The starting design is an 89-residue minibinder that lays its second helix across the strands of a YwqK family antitoxin from Bacteroidota.

Target: MTTAFIIALALGSIAQIKQSSEGIYLDENNNPFTGVYNEYYENGNIRIEMNLKSGIQDGYTNIYFVNGIKNEQRSYSDGLMNGTWITWNEMEVKLAEANYNKGQKNGKWYIWDEKGTLRYEMEYEDGAKIGIWKMYNESGELINEKEYTKRNK

Starting design: MSEALKEYEELARQKLRIEGNEVVYEKDGKTYTYENGMMNFKEAQIDAMDALREENPGEDFSESPEYLRIVAFLKAFEEVKKELEEANQ

The two are predicted to dock like this:
Amino acid sequence: MTTAFIIALALGSIAQIKQSSEGIYLDENNNPFTGVYNEYYENGNIRIEMNLKSGIQDGYTNIYFVNGIKNEQRSYSDGLMNGTWITWNEMEVKLAEANYNKGQKNGKWYIWDEKGTLRYEMEYEDGAKIGIWKMYNESGELINEKEYTKRNK
Amino acid sequence: MSEALKEYEELARQKLRIEGNEVVYEKDGKTYTYENGMMNFKEAQIDAMDALREENPGEDFSESPEYLRIVAFLKAFEEVKKELEEANQ
């Protein structure tokens, strides 16, 4: 009796989150939702794990390949791109690492090829190019670079 | 517009389609959505290549197959995404 009640509650609690036309995630009472929202593939594996605050993304959003390997980790603050964004392939090789601050490119940016060789290295501050930007060949050898100065230049 | 860029755009367009309310792309027998991060990766790569071209204007990467393929894909993807958004109005 009580076991069936617990199972029914667990099965029923997942499907009550909906998105408004403005993109706000709402609970069953139409209040902005705060918590973790998940979407799944047809095979039952998680596809998206989304942290929400007051109906908008805040914290990490994790995206998975159908086989369960992590494809992307996105960081948000108040619905804006913020913090580190990472992309992997299905071999768990990191392909890109990007950084944002309040929707703007900010910090170190890296791009690897499918073999895991670093190909590009960049840096931004509030959308502006800074630091030494580097390009590498398929053998990992530095082949070009450009220095950007942000301070009073 | 270069003939190579138009060819790459057509090829990219052929691999894009709308499934439900999403734009999807097929590569190596797998289906990808915009949310799979591929777009951020491609955009960052173009930004890097553009930056290095600005430093060395005599070394123009804008005609390289790698550059043109990425630009064509980004353009084709945005066109299909816009079509989906307009169809939903």

All structures and outcomes here are computed predictions, untested by experiment.

Along that helix, binder F41, A44, A48, M49, A51 and L52 cover a largely hydrophobic surface that includes target A96, W109, Y120, W133, M135 and Y148. Binder D47 and E55 form salt bridges with target K105 and K146, respectively. Each trial modifies the baseline, the best design so far.

## Trial 1: M49Y

Binder M49 rests against target Y120. M49Y is predicted to benefit binding and enters the baseline. The tyrosine keeps Y120 and reaches target M135, while the binder settles into a new position with added contacts to target K105. The ring probably covers this patch more fully than methionine.

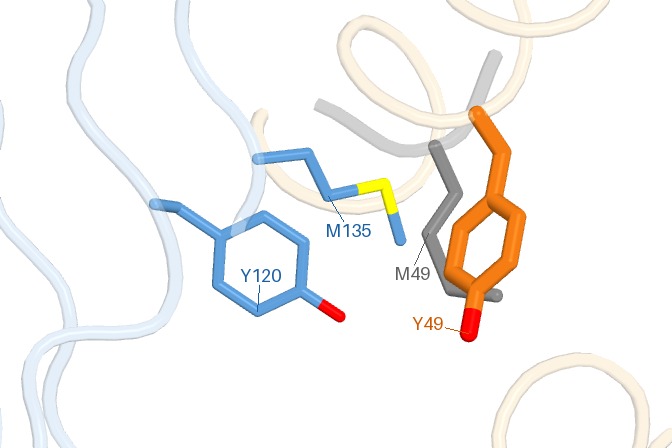
M49Y beside target Y120 and M135, with the old side chain gray, the new one orange and target residues blue. Throughout, dashed lines are the polar contacts of just the one model drawn; the text goes by what most predictions agree on, which may be fewer bonds.

## Trial 2: F41M and E54K

On helix 2, F41 contacts target A96, A98 and W109, while E54 pairs with target K146 and hydrogen-bonds to Y148. Relative to the baseline, the variant is expected to bind worse. M41 trades A98 and W109 for target I111, and K54 finds no lasting partner. Losing either the aromatic contact or the salt bridge could be responsible.

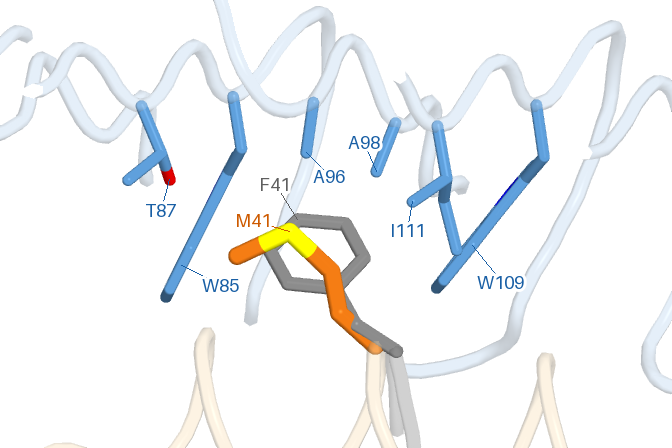
F41M among target A96, A98, W109 and I111.

## Trial 3: G37K and E66Y

Binder loop residue G37 grazes target W85 and Y100, and E66 on helix 3 bonds with target R119 and Y120. Following these changes, predicted binding is far weaker. The binder cannot be placed reliably, so crowding at 37 and a lost salt bridge at 66 are only possible explanations.

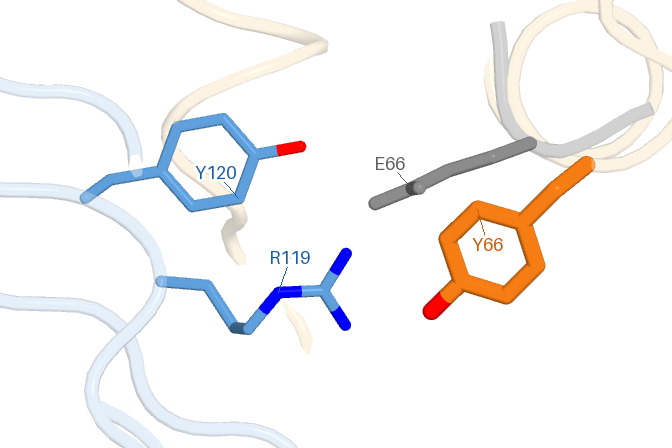
E66Y near target R119 and Y120, with the variant overlaid on the baseline pose.

## Trial 4: A48V and Y49S

Both helix 2 residues touch target Y120, and Y49 also meets M135. The prediction is a much worse binder, with no dependable placement. Valine may crowd a tight spot, or serine may leave the hydrophobic patch uncovered.

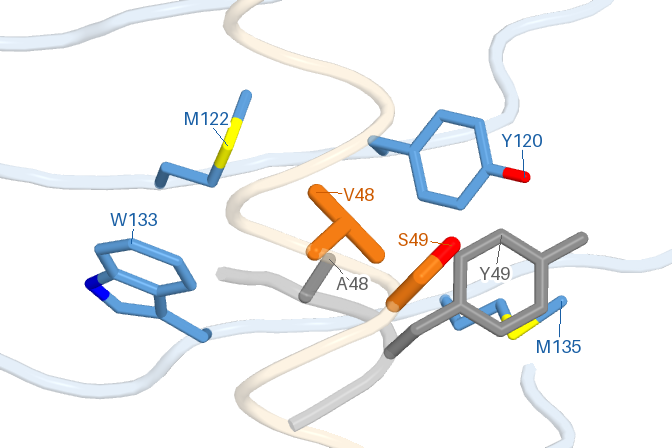
A48V and Y49S with target Y120, M122, W133 and M135.

## Trial 5: Y34R and N40D

Binder Y34, in a loop, has no stable contact, while N40 on helix 2 touches target Y100, K105 and W109. The pair is predicted to help binding, and both changes carry forward. R34 remains free and D40 keeps the same partners, so contacts do not explain the gain. An acid beside K105 may be electrostatically favorable, but neither change is tested alone.

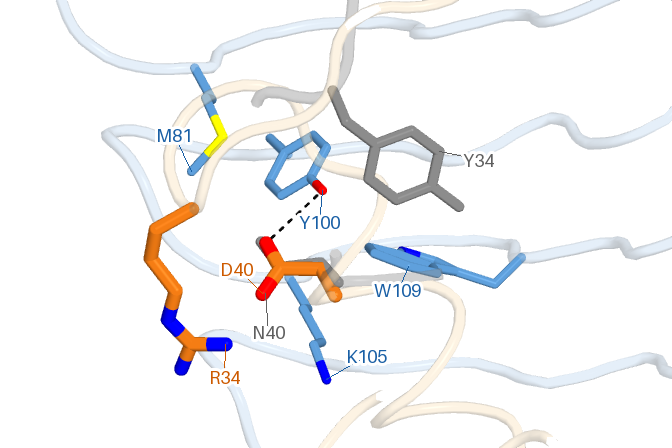
N40D and Y34R with target M81, Y100, K105 and W109.

## Trial 6: Y32F and E54K

Y32 on binder strand 3 brushes target E72, and binder E54 holds target K146 and Y148. Against the baseline, this variant is modelled to bind far worse. F32 meets target F65, but K54 again disengages. Placing a positive charge near K146 is a plausible cost shared with trial 2.

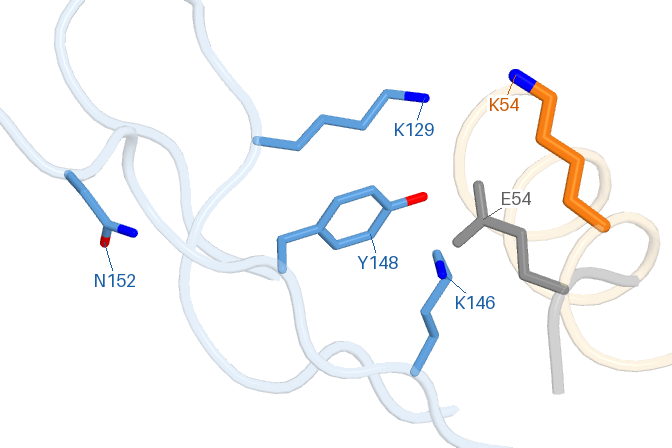
E54K near target K129, K146 and Y148.

## Trial 7: Y49K and L52F

Binder Y49 covers target Y120 and M135, and L52, a helical turn away, meets M135 and N144. With these changes, binding is expected to be much weaker. F52 spreads across target residues including W133, M135 and K146, while K49 only skims Y120. The broader contact apparently cannot make up for losing the ring at 49.

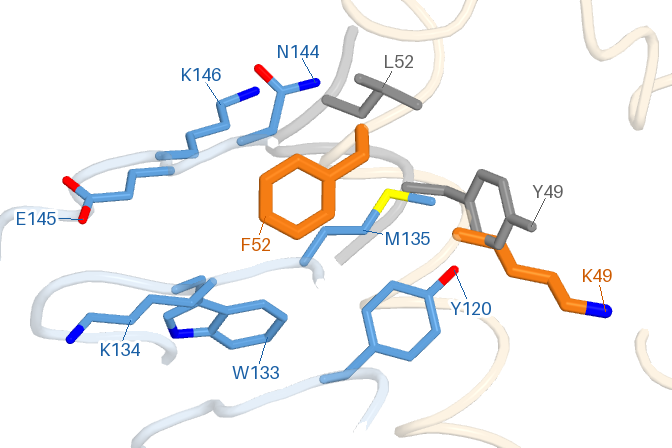
L52F and Y49K with target Y120, W133, M135 and N144.

## Trial 8: K30E and A51I

K30 on binder strand 3 touches target N71, and A51 on helix 2 sits against target K146 and Y148. The combination is predicted to be highly detrimental. E30 leaves N71, and I51 adds target M135, but binder A44 and D47 lose target Y124. Either the charge reversal or the added bulk could unsettle the helix.

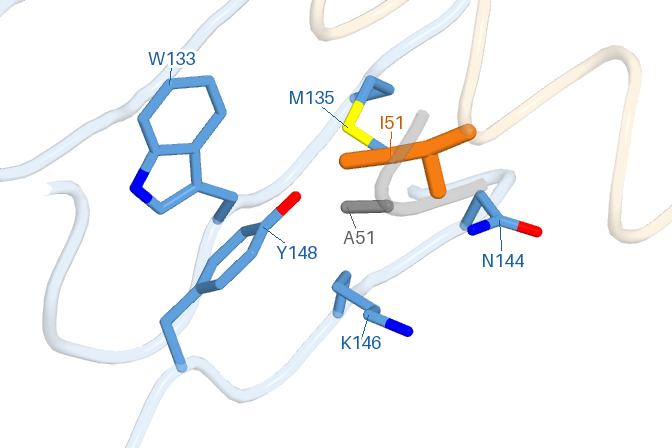
A51I among target W133, M135, K146 and Y148.

## Trial 9: D28E and E43Q

Binder loop residue D28 lies near the like-charged target E114, and E43 on helix 2 lightly touches target K105. Relative to the baseline, computed binding is far worse. E28 grazes target E90 and Q43 stays marginal, while helix contacts with target Y124 and W133 are lost. The local contacts do not explain so large a drop.

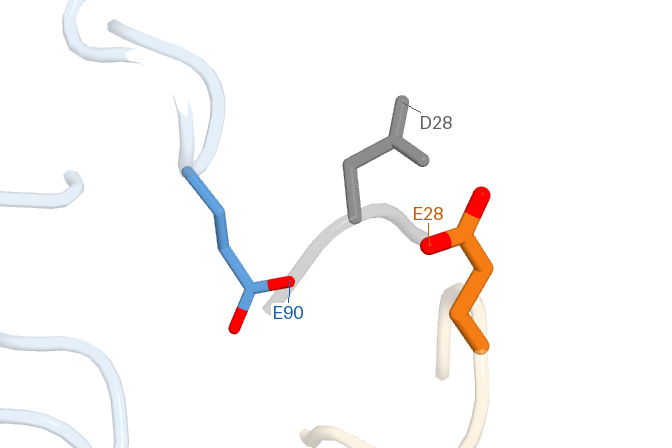
D28E near target E90, with the old binder overlaid on the new pose.

## Trial 10: K42V and Y49M

On helix 2, K42 has no regular partner, whereas Y49 spans target Y120 and M135. After these changes, the design is predicted to bind much more weakly. V42 stays uninvolved, M49 loses M135, and the binder moves. This agrees with trial 1 in favoring tyrosine, although valine's low helix propensity may contribute.

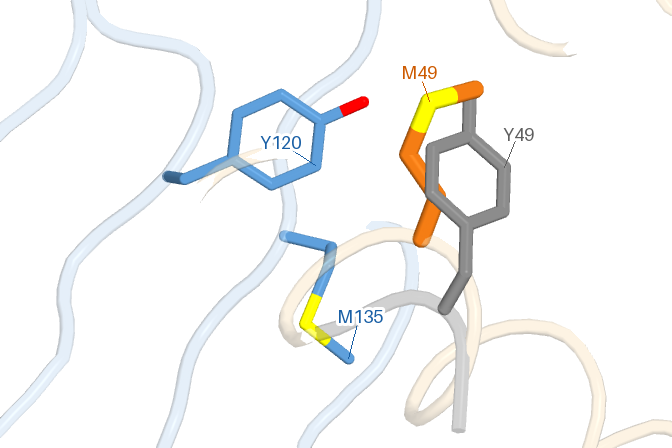
Y49M beside target Y120 and M135.

## Trial 11: L52E and E54W

Binder L52 lies against target M135 and N144, and binder E54 bonds with target K146 and Y148. The expected result is a far worse binder. No trustworthy bound arrangement emerges. Putting a charge against hydrophobic M135 and removing the acid beside K146 could each be costly.

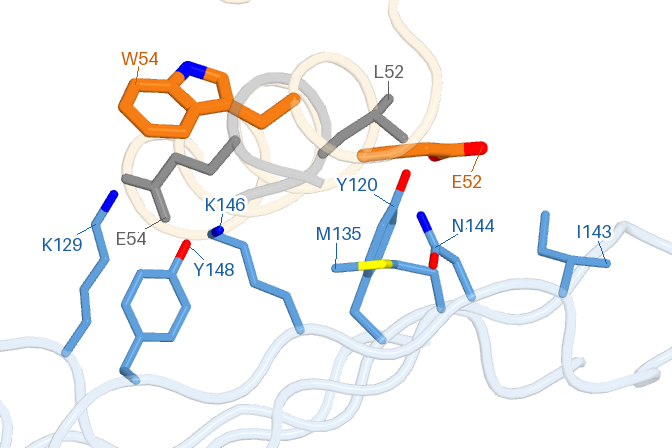
L52E and E54W with target M135, N144, K146 and Y148.

## Trial 12: K30E and Q45L

Binder K30 meets target N71, and Q45 on helix 2 contacts target I111 and Y120. These changes are predicted to harm binding greatly. L45 keeps both partners, E30 only brushes target Y41, and binder A48 loses target W133 and M135. The charge reversal is a suspect, as in trial 8, but is not isolated.

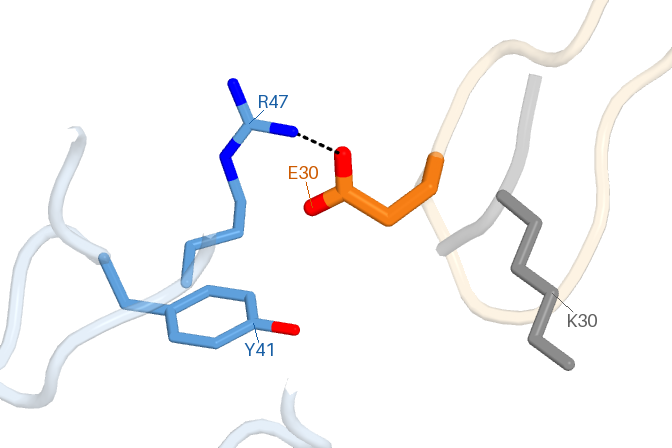
K30E near target Y41 and R47, with the old binder overlaid on the new pose.

## Trial 13: L52F and E55D

Late in helix 2, L52 touches target M135 and N144, and E55 pairs with target K146. Relative to the baseline, the variant is predicted to bind better, and both changes are kept. F52 adds target I143, D55 preserves the salt bridge, and binder K30 gains hydrogen bonds to target N71, T87 and the W88 backbone. Phenylalanine may suit this patch when Y49 remains beside it, unlike in trial 7, though the shorter acid could also matter.

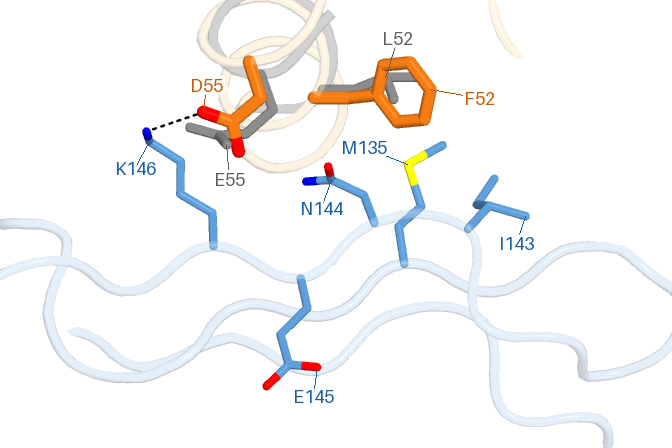
L52F and E55D with target M135, I143, N144 and K146.

## Trial 14: A51I

Binder A51 now rests against target Y148. Following A51I, modelled binding is weaker. Isoleucine adds target W133 and K146, but binder D47 loses its salt bridge to target K105, and binder N36 leaves target R74. Extra bulk here seems to gain local contact at the expense of the wider fit.

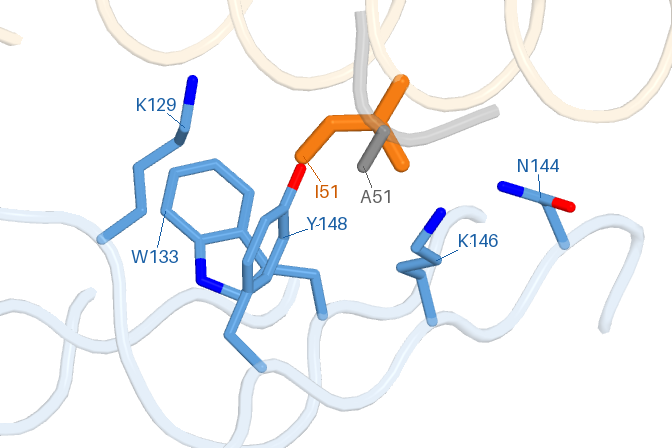
A51I beside target W133, K146 and Y148.

## Trial 15: K30E and F41I

Binder K30 hydrogen-bonds to target N71, T87 and W88, and binder F41 covers target A96, A98 and W109. The pair is predicted to be detrimental. E30 loses those bonds, as expected for a side chain that cannot donate them, and I41 exchanges A98 and W109 for target I111. Either loss could account for the decline.

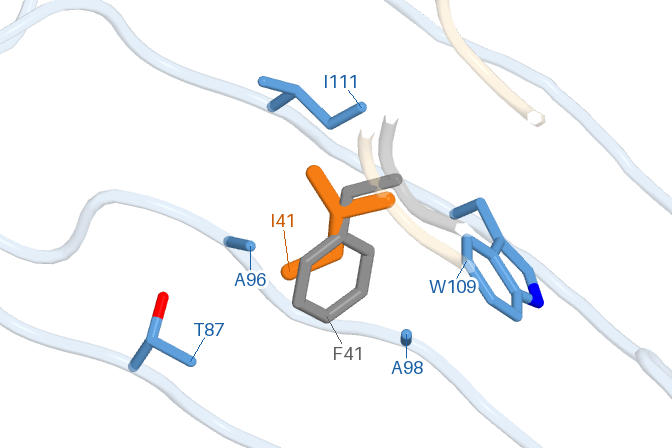
F41I among target A96, A98, W109 and I111.

## Trial 16: R34Y and F41I

Binder R34 has no persistent contact, and F41 sits over target A96, A98 and W109. The computed outcome is a worse binder. Y34 reaches target I48, I63 and R74, while I41 touches target W85, A96 and I111. The binder repositions, and its K30 loses hydrogen bonds. The missing ring at 41 is again a plausible cause, though Y34 may also draw the binder out of place.

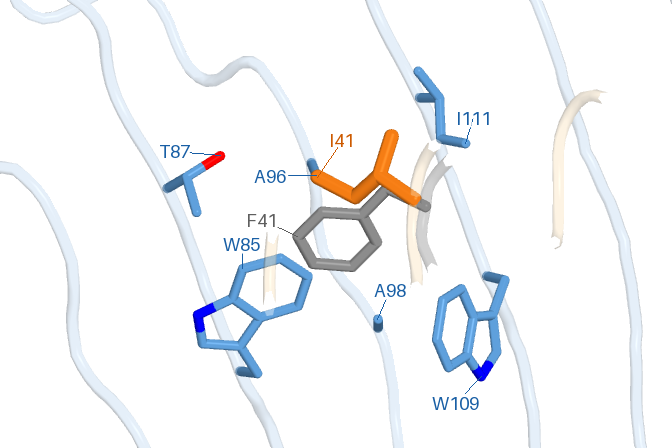
F41I with target W85, A96, W109 and I111.

## The resulting design

The best design comes from trial 13 and carries Y34R, N40D, M49Y, L52F and E55D. It is predicted to bind far better than the start, with a confidently modelled interface.

Final design: MSEALKEYEELARQKLRIEGNEVVYEKDGKTYTRENGMMDFKEAQIDAYDAFREDNPGEDFSESPEYLRIVAFLKAFEEVKKELEEANQ

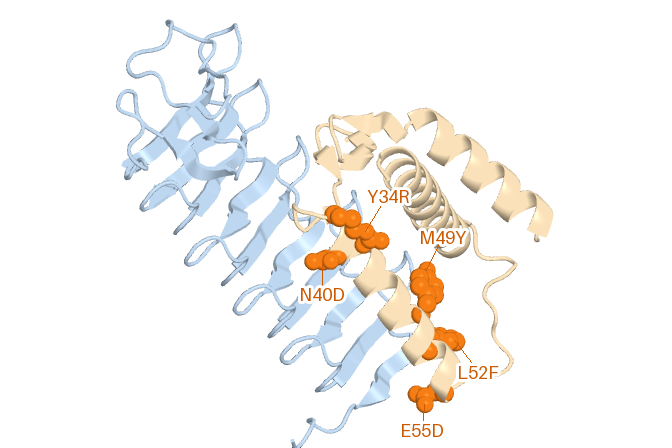
The final complex, with the target pale blue, the binder pale orange and side chains that differ from the start as orange spheres.

The predictions favor a helix that presents aromatic rings at binder positions 41, 49 and 52 to the target's hydrophobic strands, with small residues between them at 44, 48 and 51. Single changes support tyrosine over methionine at 49 and alanine over isoleucine at 51. The other preferences are inferred from paired changes or contacts.

Around this core, the favored design places binder D40 and D47 near target K105, binder E54 and D55 near target K146, and binder E66 near target R119. Binder K30 supplies hydrogen bonds around target N71. The predictions argue against reversing the charge at 30 or 54, removing the rings at 41 or 49, putting an acid at 52, or enlarging 48 or 51. Added local contact is a poor guide when the helix loses its hold elsewhere.